# Side-chain substitutions in a minibinder against a red algal C2 domain protein

The site on this C2 domain-containing protein from Rhodymeniophycidae posed a mixed chemical problem. A helix near the target's C-terminus presented methionine, phenylalanine and leucine side chains, with aspartates and lysines close by. A binder had to cover the nonpolar surface while accommodating charged groups that are costly to remove from water. All structures and binding changes described here were computational predictions rather than experimental observations.

Target sequence: MEGKLSIWIKGGSFSHSSDLYMKVLIDDKEVWKTDEKDGSSPDWDSTVVKHIKGEYEKIILKLMDEDTFSRDDVIGTVEFPICDTVSGINGSFDVKDAEDNSVGTVDVNINFEEGDVSMFDLLGSMLHKDD

Starting minibinder, 91 residues: SERAKYEKARQAYDDFLRKYGNDPELMARFRVLLAGMKKLAALLQSGKYTQAQKKAVINEIFAIVDELAKDPKMRAAAEGVRWLLERRMNQ

Co-folded model of the target and the binder:
Amino acid sequence: MEGKLSIWIKGGSFSHSSDLYMKVLIDDKEVWKTDEKDGSSPDWDSTVVKHIKGEYEKIILKLMDEDTFSRDDVIGTVEFPICDTVSGINGSFDVKDAEDNSVGTVDVNINFEEGDVSMFDLLGSMLHKDD
Amino acid sequence: SERAKYEKARQAYDDFLRKYGNDPELMARFRVLLAGMKKLAALLQSGKYTQAQKKAVINEIFAIVDELAKDPKMRAAAEGVRWLLERRMNQ
């Protein structure tokens, strides 16, 4: 698939109250993360745009707990088949822990706009964006 | 801001293509830059590369940028590509 993937992470409501952020992966590669928001109802209201060209299977959102003294913990995940982005993904979705228990919901809008991707934008998206 | 710098570099790249996309001599030279960029994209997509390999390909692209930047018509686009890669070389 070739085009522009837009991922809007509006916010969520979770059973955890901590410094929360959302990590975004395409398949096994982290492509972006939100800022941390303290509490149980983060209002990240953040959008990332990625230009992609290739074969992909899924988008993974990982709810993370920021920890000052150790590696950040994964609280839960939600996955979307990448093919669902063509018609659009919009709504509130369960985030599940490793035991398949809901830890809350995340509000997201994910869309894919098919089109030619310039080499400038492809490299811009493939190189690490984390500033 | 980083976003403003990205948009400026991208605009310089796009402006070259808009102004000179029908110039066969300039496009032949620009396609050398594109080939280097494609090589880097393929390397990054593979997921099987060292930082030394990444740096080597980026340095190949920098040599091409240096040559293209000698021409005022190509300078802004070439320097836009340099900016993009320099910012991310050691990541």

In the starting model, binder helices 1 and 4 surrounded target Phe120, while helix 2 lay against target Met119, Leu123, Met126 and Leu127. Each variant was built from and compared with the current lead, initially this starting design.

## Y13Q

Y13Q, in binder helix 1, was strongly disfavored by the calculation. Tyr13 had rested against target Phe120, whereas the variant could not be placed reliably on the target. Its contacts were therefore unknown, but a smaller, polar amide was probably an inadequate replacement for an aromatic ring beside phenylalanine. Tyr13 was retained.

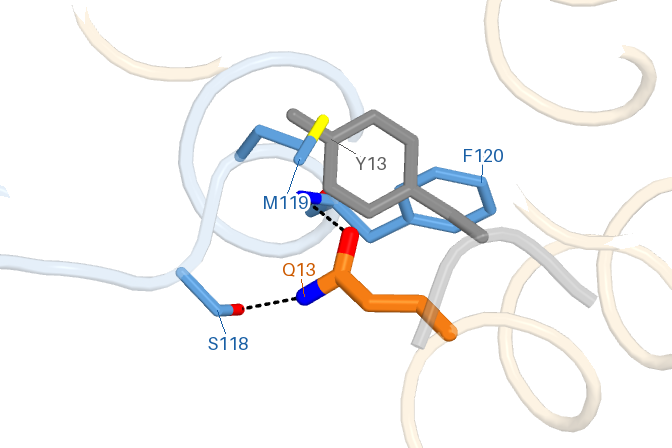
Y13Q near target Ser118, Met119 and Phe120, with the old side chain in gray, the new one in orange and target residues in blue. Each close-up shows one of several predicted models, with close polar atoms joined by dashes; the text follows the consensus of the predictions, so the two can differ.

## R87L and Q91E

Combining R87L in helix 4 with Q91E at the binder's C-terminus left computed binding about the same. Arg87 had only grazed target His128 and Lys129, and Leu87 made no persistent contact. Glu91 brushed target Leu127, where Gln91 had had no steady partner. Both positions appeared peripheral, and neither substitution was kept.

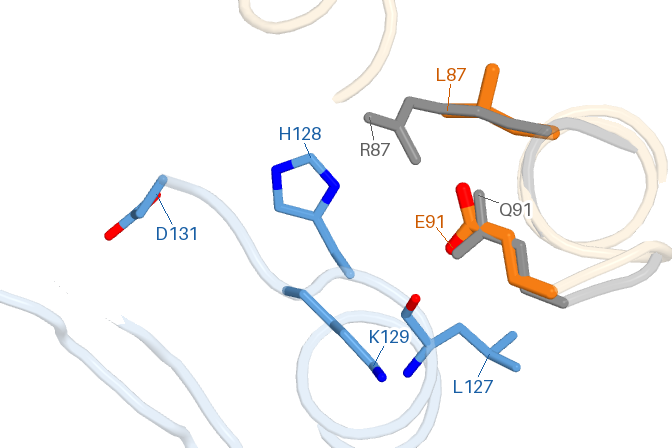
R87L and Q91E with target Leu127, His128, Lys129 and Asp131.

## R87I

R87I was neither favored nor disfavored by the calculation, and the starting design remained the current lead. Like leucine, isoleucine gave up the marginal contacts with target His128 and Lys129, suggesting that they had contributed little.

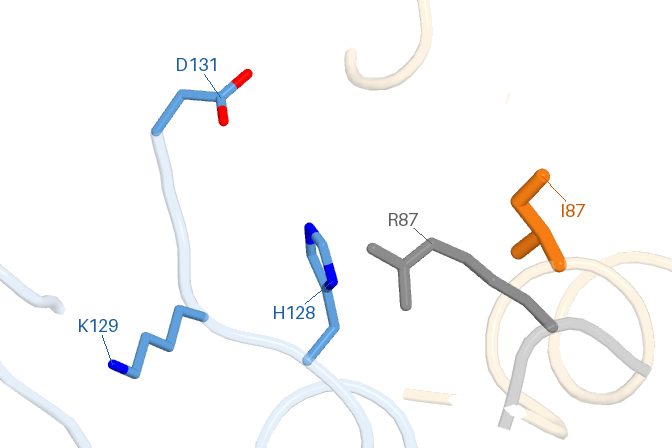
R87I with target His128, Lys129 and Asp131.

## A9S and V81T

The variant carrying A9S in helix 1 and V81T in helix 4 was a poorer predicted binder and was discarded. Both original residues had touched target Phe120, and no dependable pose emerged after their replacement. Hydroxyl groups may have been hard to bury beside that ring without hydrogen-bond partners, although the two effects could not be separated.

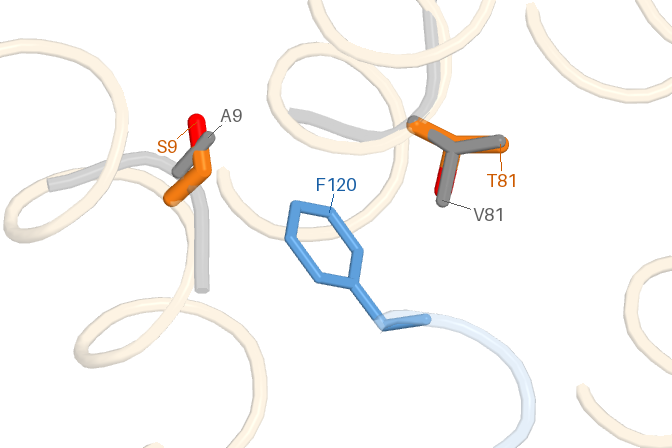
A9S and V81T around target Phe120, with the variant laid onto the earlier design's pose.

## K38E

With K38E in helix 2, computed binding went up, and this variant became the current lead. Lysine and glutamate both lay against target Met119, so the contacts did not explain the gain. Reversing the charge may have improved the electrostatics of a lysine-rich binder helix, but no new salt bridge to the target appeared.

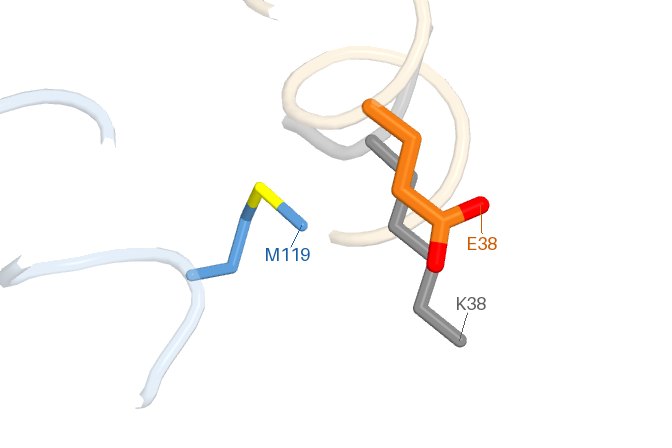
K38E beside target Met119.

## D14N

D14N, in helix 1, made no appreciable difference to computed binding and was not carried forward. Asp14 had lacked a steady target contact, and the neutral Asn14 just reached target Ser118. Elsewhere, binder Leu34 met target Met119 and binder Leu44 gained a backbone hydrogen bond to target Lys29, while binder Tyr6 lost its hydrogen bond to target Asp121.

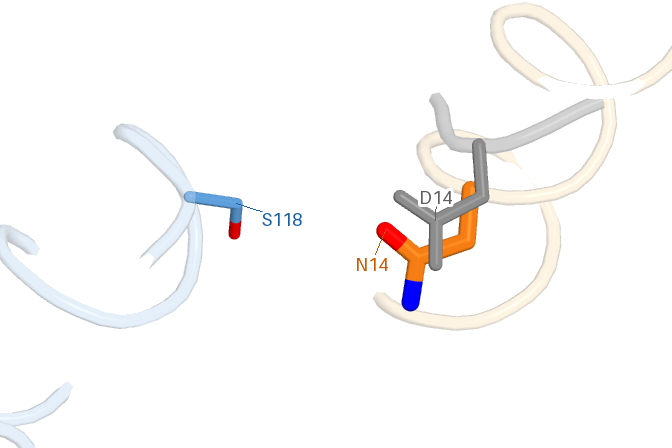
D14N beside target Ser118.

## R88A

Computed binding held level after R88A in helix 4. Arg88 had contacted target Leu127 and His128 and formed a hydrogen bond to the Leu127 backbone, whereas alanine kept only the packing against Leu127. Arginine's additional interactions thus seemed to offer little net benefit. The current lead was unchanged.

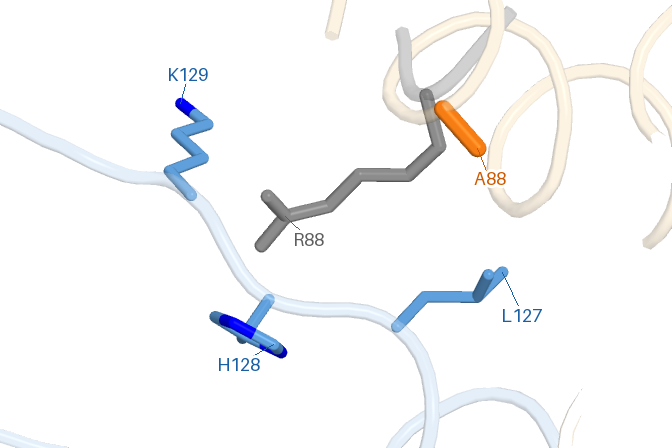
R88A with target Leu127, His128 and Lys129.

## M37F

The calculation disfavored M37F in helix 2, and methionine was retained. Both side chains contacted target Met119 and Leu123. In the variant, however, binder Glu38 lost contact with Met119 as binder Leu34 gained it, and binder Leu44 formed a backbone hydrogen bond to target Lys29. The rigid ring may have fitted this nonpolar surface less well than flexible methionine.

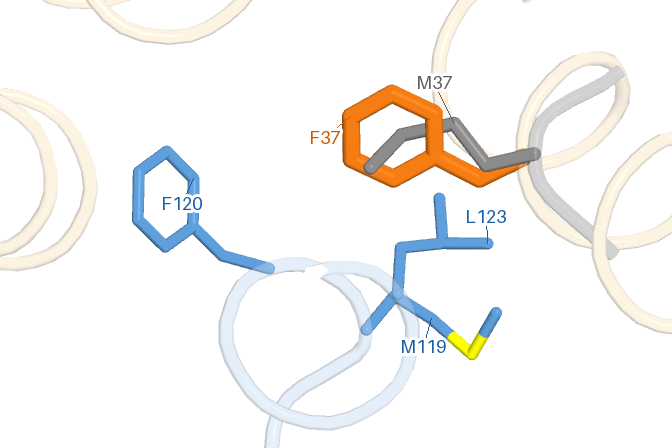
M37F with target Met119, Phe120 and Leu123.

## Y13F and L84M

Computed binding went down when Y13F in helix 1 was paired with L84M in helix 4, and neither was kept. Phe13 preserved the contact with target Phe120. Met84 still touched target Phe120 and Leu123 but, unlike Leu84, missed Gly124.

Binder Arg88 also lost its hydrogen bond to the target Leu127 backbone. Two gains, binder Val81 against target Phe120 and a backbone hydrogen bond from binder Leu44 to target Lys29, evidently did not compensate. The decline could have reflected the missing hydroxyl, the altered shape at position 84, or both.

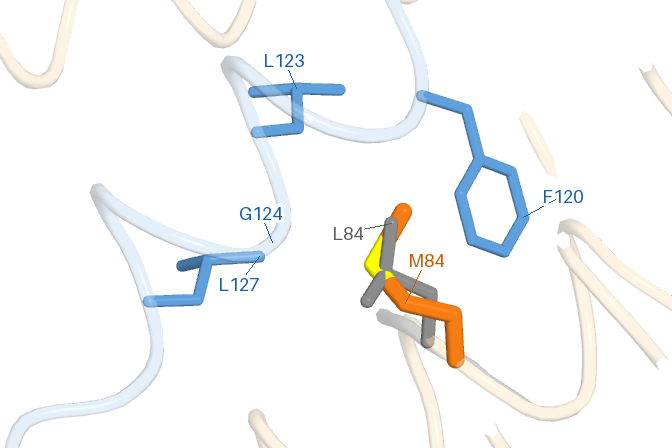
L84M with target Phe120, Leu123, Gly124 and Leu127.

## R3Y and M37F

R3Y in helix 1, together with M37F, gave a much poorer predicted binder, which was set aside. In the current lead, Arg3 had no persistent target contact and Met37 lay against target Met119 and Leu123. The variant's placement was too uncertain to assign contacts. Phe37 probably contributed, having been disfavored alone, but the larger drop remained unexplained.

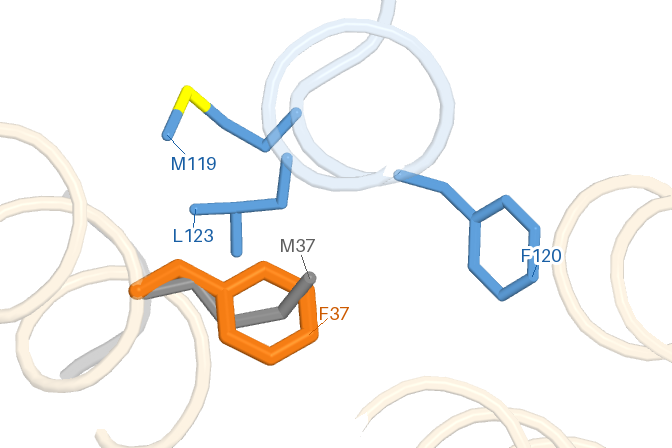
M37F, one of the paired substitutions, beside target Met119, Phe120 and Leu123.

## Y49P and W83Y

Y49P, in the loop after helix 2, and W83Y, in helix 4, together gave a better predicted binder, which became the current lead. Neither position made steady contact with the target before or after substitution. Elsewhere, binder Leu34 gained contact with target Met119, and binder Gly47 formed a backbone hydrogen bond to target Lys29. Binder Tyr6 lost its hydrogen bond to target Asp121, and binder Leu84 its contact with target Gly124.

The benefit was presumably indirect. Proline restricts backbone geometry and might have positioned the loop around Gly47, but neither substitution was tested alone.

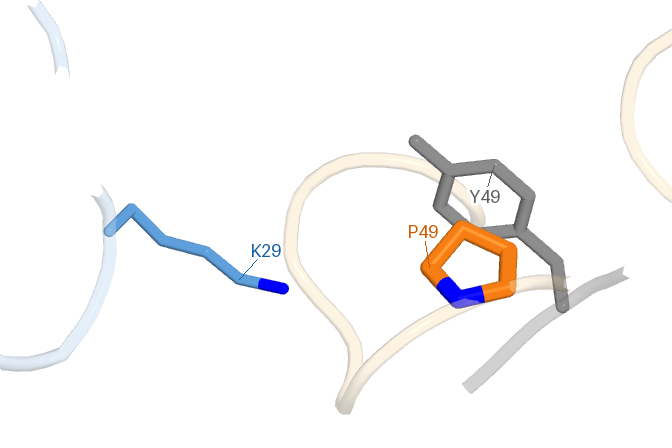
Y49P with target Lys29.

## L44Y

L44Y, in helix 2, was disfavored by the calculation and was not adopted. Leu44 had spanned target Met126 and Leu127, whereas tyrosine contacted only Leu127. A branched aliphatic side chain probably matched these adjacent nonpolar residues better than a longer, flat ring with a polar tip.

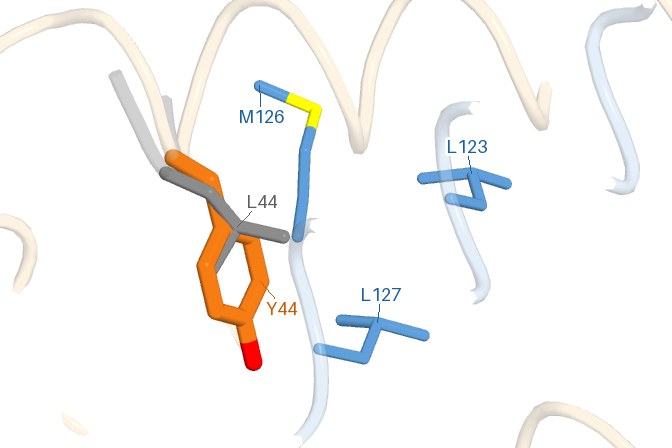
L44Y with target Leu123, Met126 and Leu127.

## Q45W

Q45W, also in helix 2, produced a comparable predicted binder, so Gln45 stayed. Glutamine had touched target Met126 and formed a hydrogen bond to the backbone of target Lys53. Tryptophan lost that bond but contacted target Ile26, Lys29, Tyr56 and Met126, while binder Gln91 reached target Lys129. The broader packing may simply have offset the lost polar interaction.

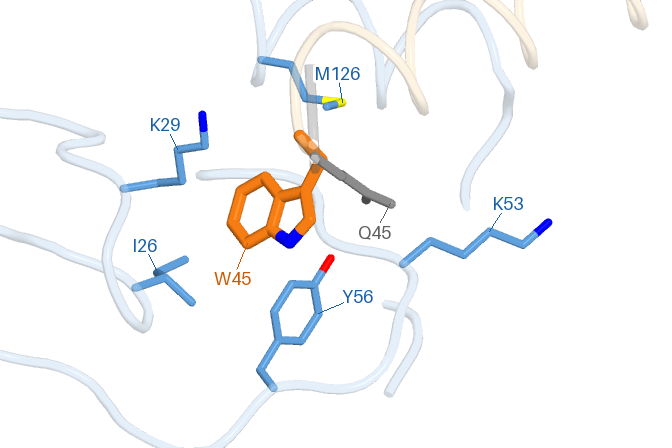
Q45W with target Ile26, Lys29, Lys53, Tyr56 and Met126.

## R88E

Computed binding went up sharply with R88E in helix 4, and the variant became the current lead. Arg88 had lain against target Leu127 and His128. Glu88 kept the Leu127 contact, lost that with His128 and formed a salt bridge with target Lys129. Binder Leu84 also gained contact with Lys129, and binder Tyr6 with target Asp130.

Because alanine at position 88 had made little difference in an earlier lead, removal of arginine seemed insufficient to account for the gain. More likely, the carboxylate paired with the lysine and helped hold the target's C-terminal loop against the binder.

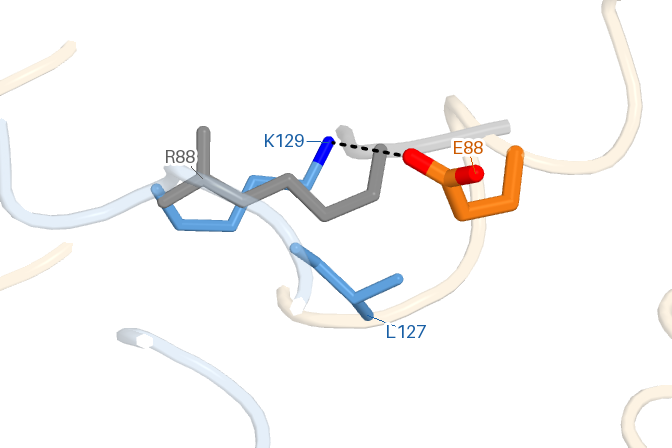
R88E with target Leu127 and Lys129, with the old binder laid onto the new pose.

## R10K

The calculation was essentially indifferent to R10K in helix 1, and arginine was kept. Arg10 had contacted target Phe120 and Asp121. Lysine maintained the Phe120 contact and formed a salt bridge with Asp121, while binder Ser46 gained a backbone hydrogen bond to target Lys29. Either residue apparently suited the position, offering an aliphatic stem to the ring and a positive charge near the acid.

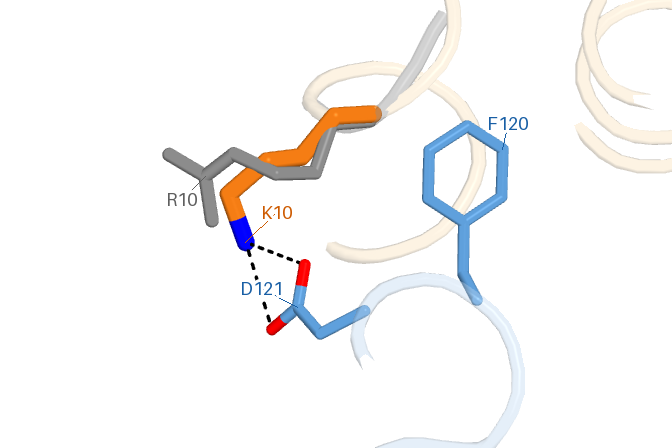
R10K beside target Phe120 and Asp121.

## R3Y

On its own, R3Y left computed binding largely unchanged and was not retained. In the current lead, Arg3 formed a hydrogen bond to the backbone of target Asp130, which tyrosine only skimmed. That bond therefore seemed dispensable. The result also argued against Tyr3 alone causing the earlier drop with M37F, although the surrounding sequence had since changed.

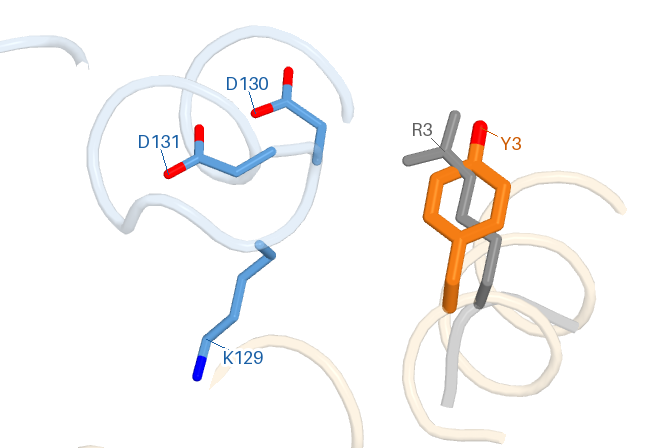
R3Y with target Lys129, Asp130 and Asp131.

## Y6L

Y6L, in helix 1, yielded a poorer predicted binder, leaving the current lead in place. Tyr6 had extended across target Phe120, Gly124, Lys129 and Asp130, whereas leucine reached only Phe120. Hydrophobicity alone appeared insufficient here, probably because the shorter side chain could not bridge the target's helix and the following loop.

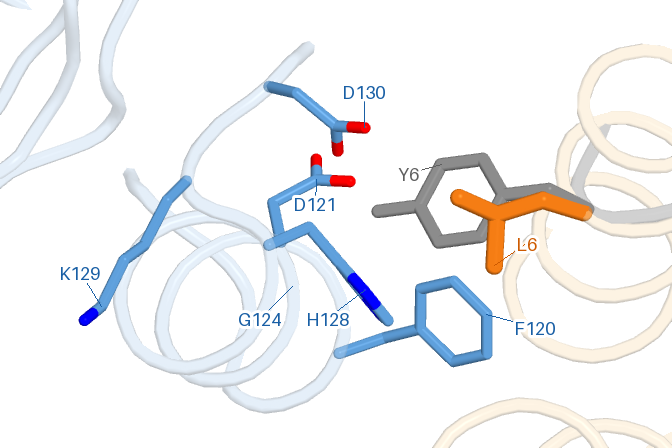
Y6L with target Phe120, Asp121, Gly124, His128, Lys129 and Asp130.

## Final design: K38E, Y49P, W83Y and R88E

The best design overall carried K38E, Y49P, W83Y and R88E. It was a far better predicted binder than the starting design, and its interface was modelled with confidence.

Final sequence: SERAKYEKARQAYDDFLRKYGNDPELMARFRVLLAGMEKLAALLQSGKPTQAQKKAVINEIFAIVDELAKDPKMRAAAEGVRYLLEREMNQ

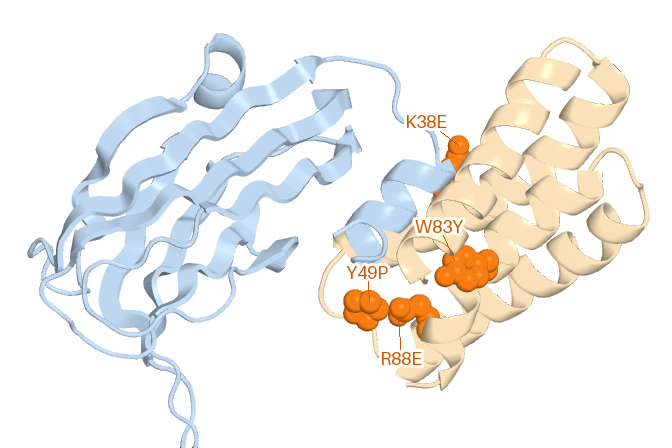
The whole final complex, with the target in pale blue, the binder in pale orange and side chains that differ from the start as orange spheres.

## What the predictions favored at this site

The predictions favored a closely fitted nonpolar core. Binder Tyr6, Ala9, Arg10, Tyr13, Met37 and Leu84 surrounded target Phe120. Tyrosine was preferred to leucine at position 6 and, strongly, to glutamine at position 13. Along helix 2, binder Leu34, Met37, Leu40 and Leu44 covered target Met119, Leu123, Met126 and Leu127, with flexible methionine preferred at position 37 and branched leucine at position 44.

Around that core, the calculation favored well-placed charges, above all glutamate at binder position 88 opposite target Lys129. Either arginine or lysine served at position 10 beside target Asp121. Binder Glu38 and the Pro49 and Tyr83 pair were also favored, for reasons their own contacts did not reveal. Added bulk at position 45 and nonpolar residues at position 87 brought no predicted benefit.

The predictions argued against replacing the tyrosines at binder positions 6 and 13 with smaller, nonaromatic side chains, and against introducing aromatic rings at positions 37 and 44. They also disfavored combining Y13F with L84M, and placing hydroxyl groups at both positions 9 and 81 beside target Phe120.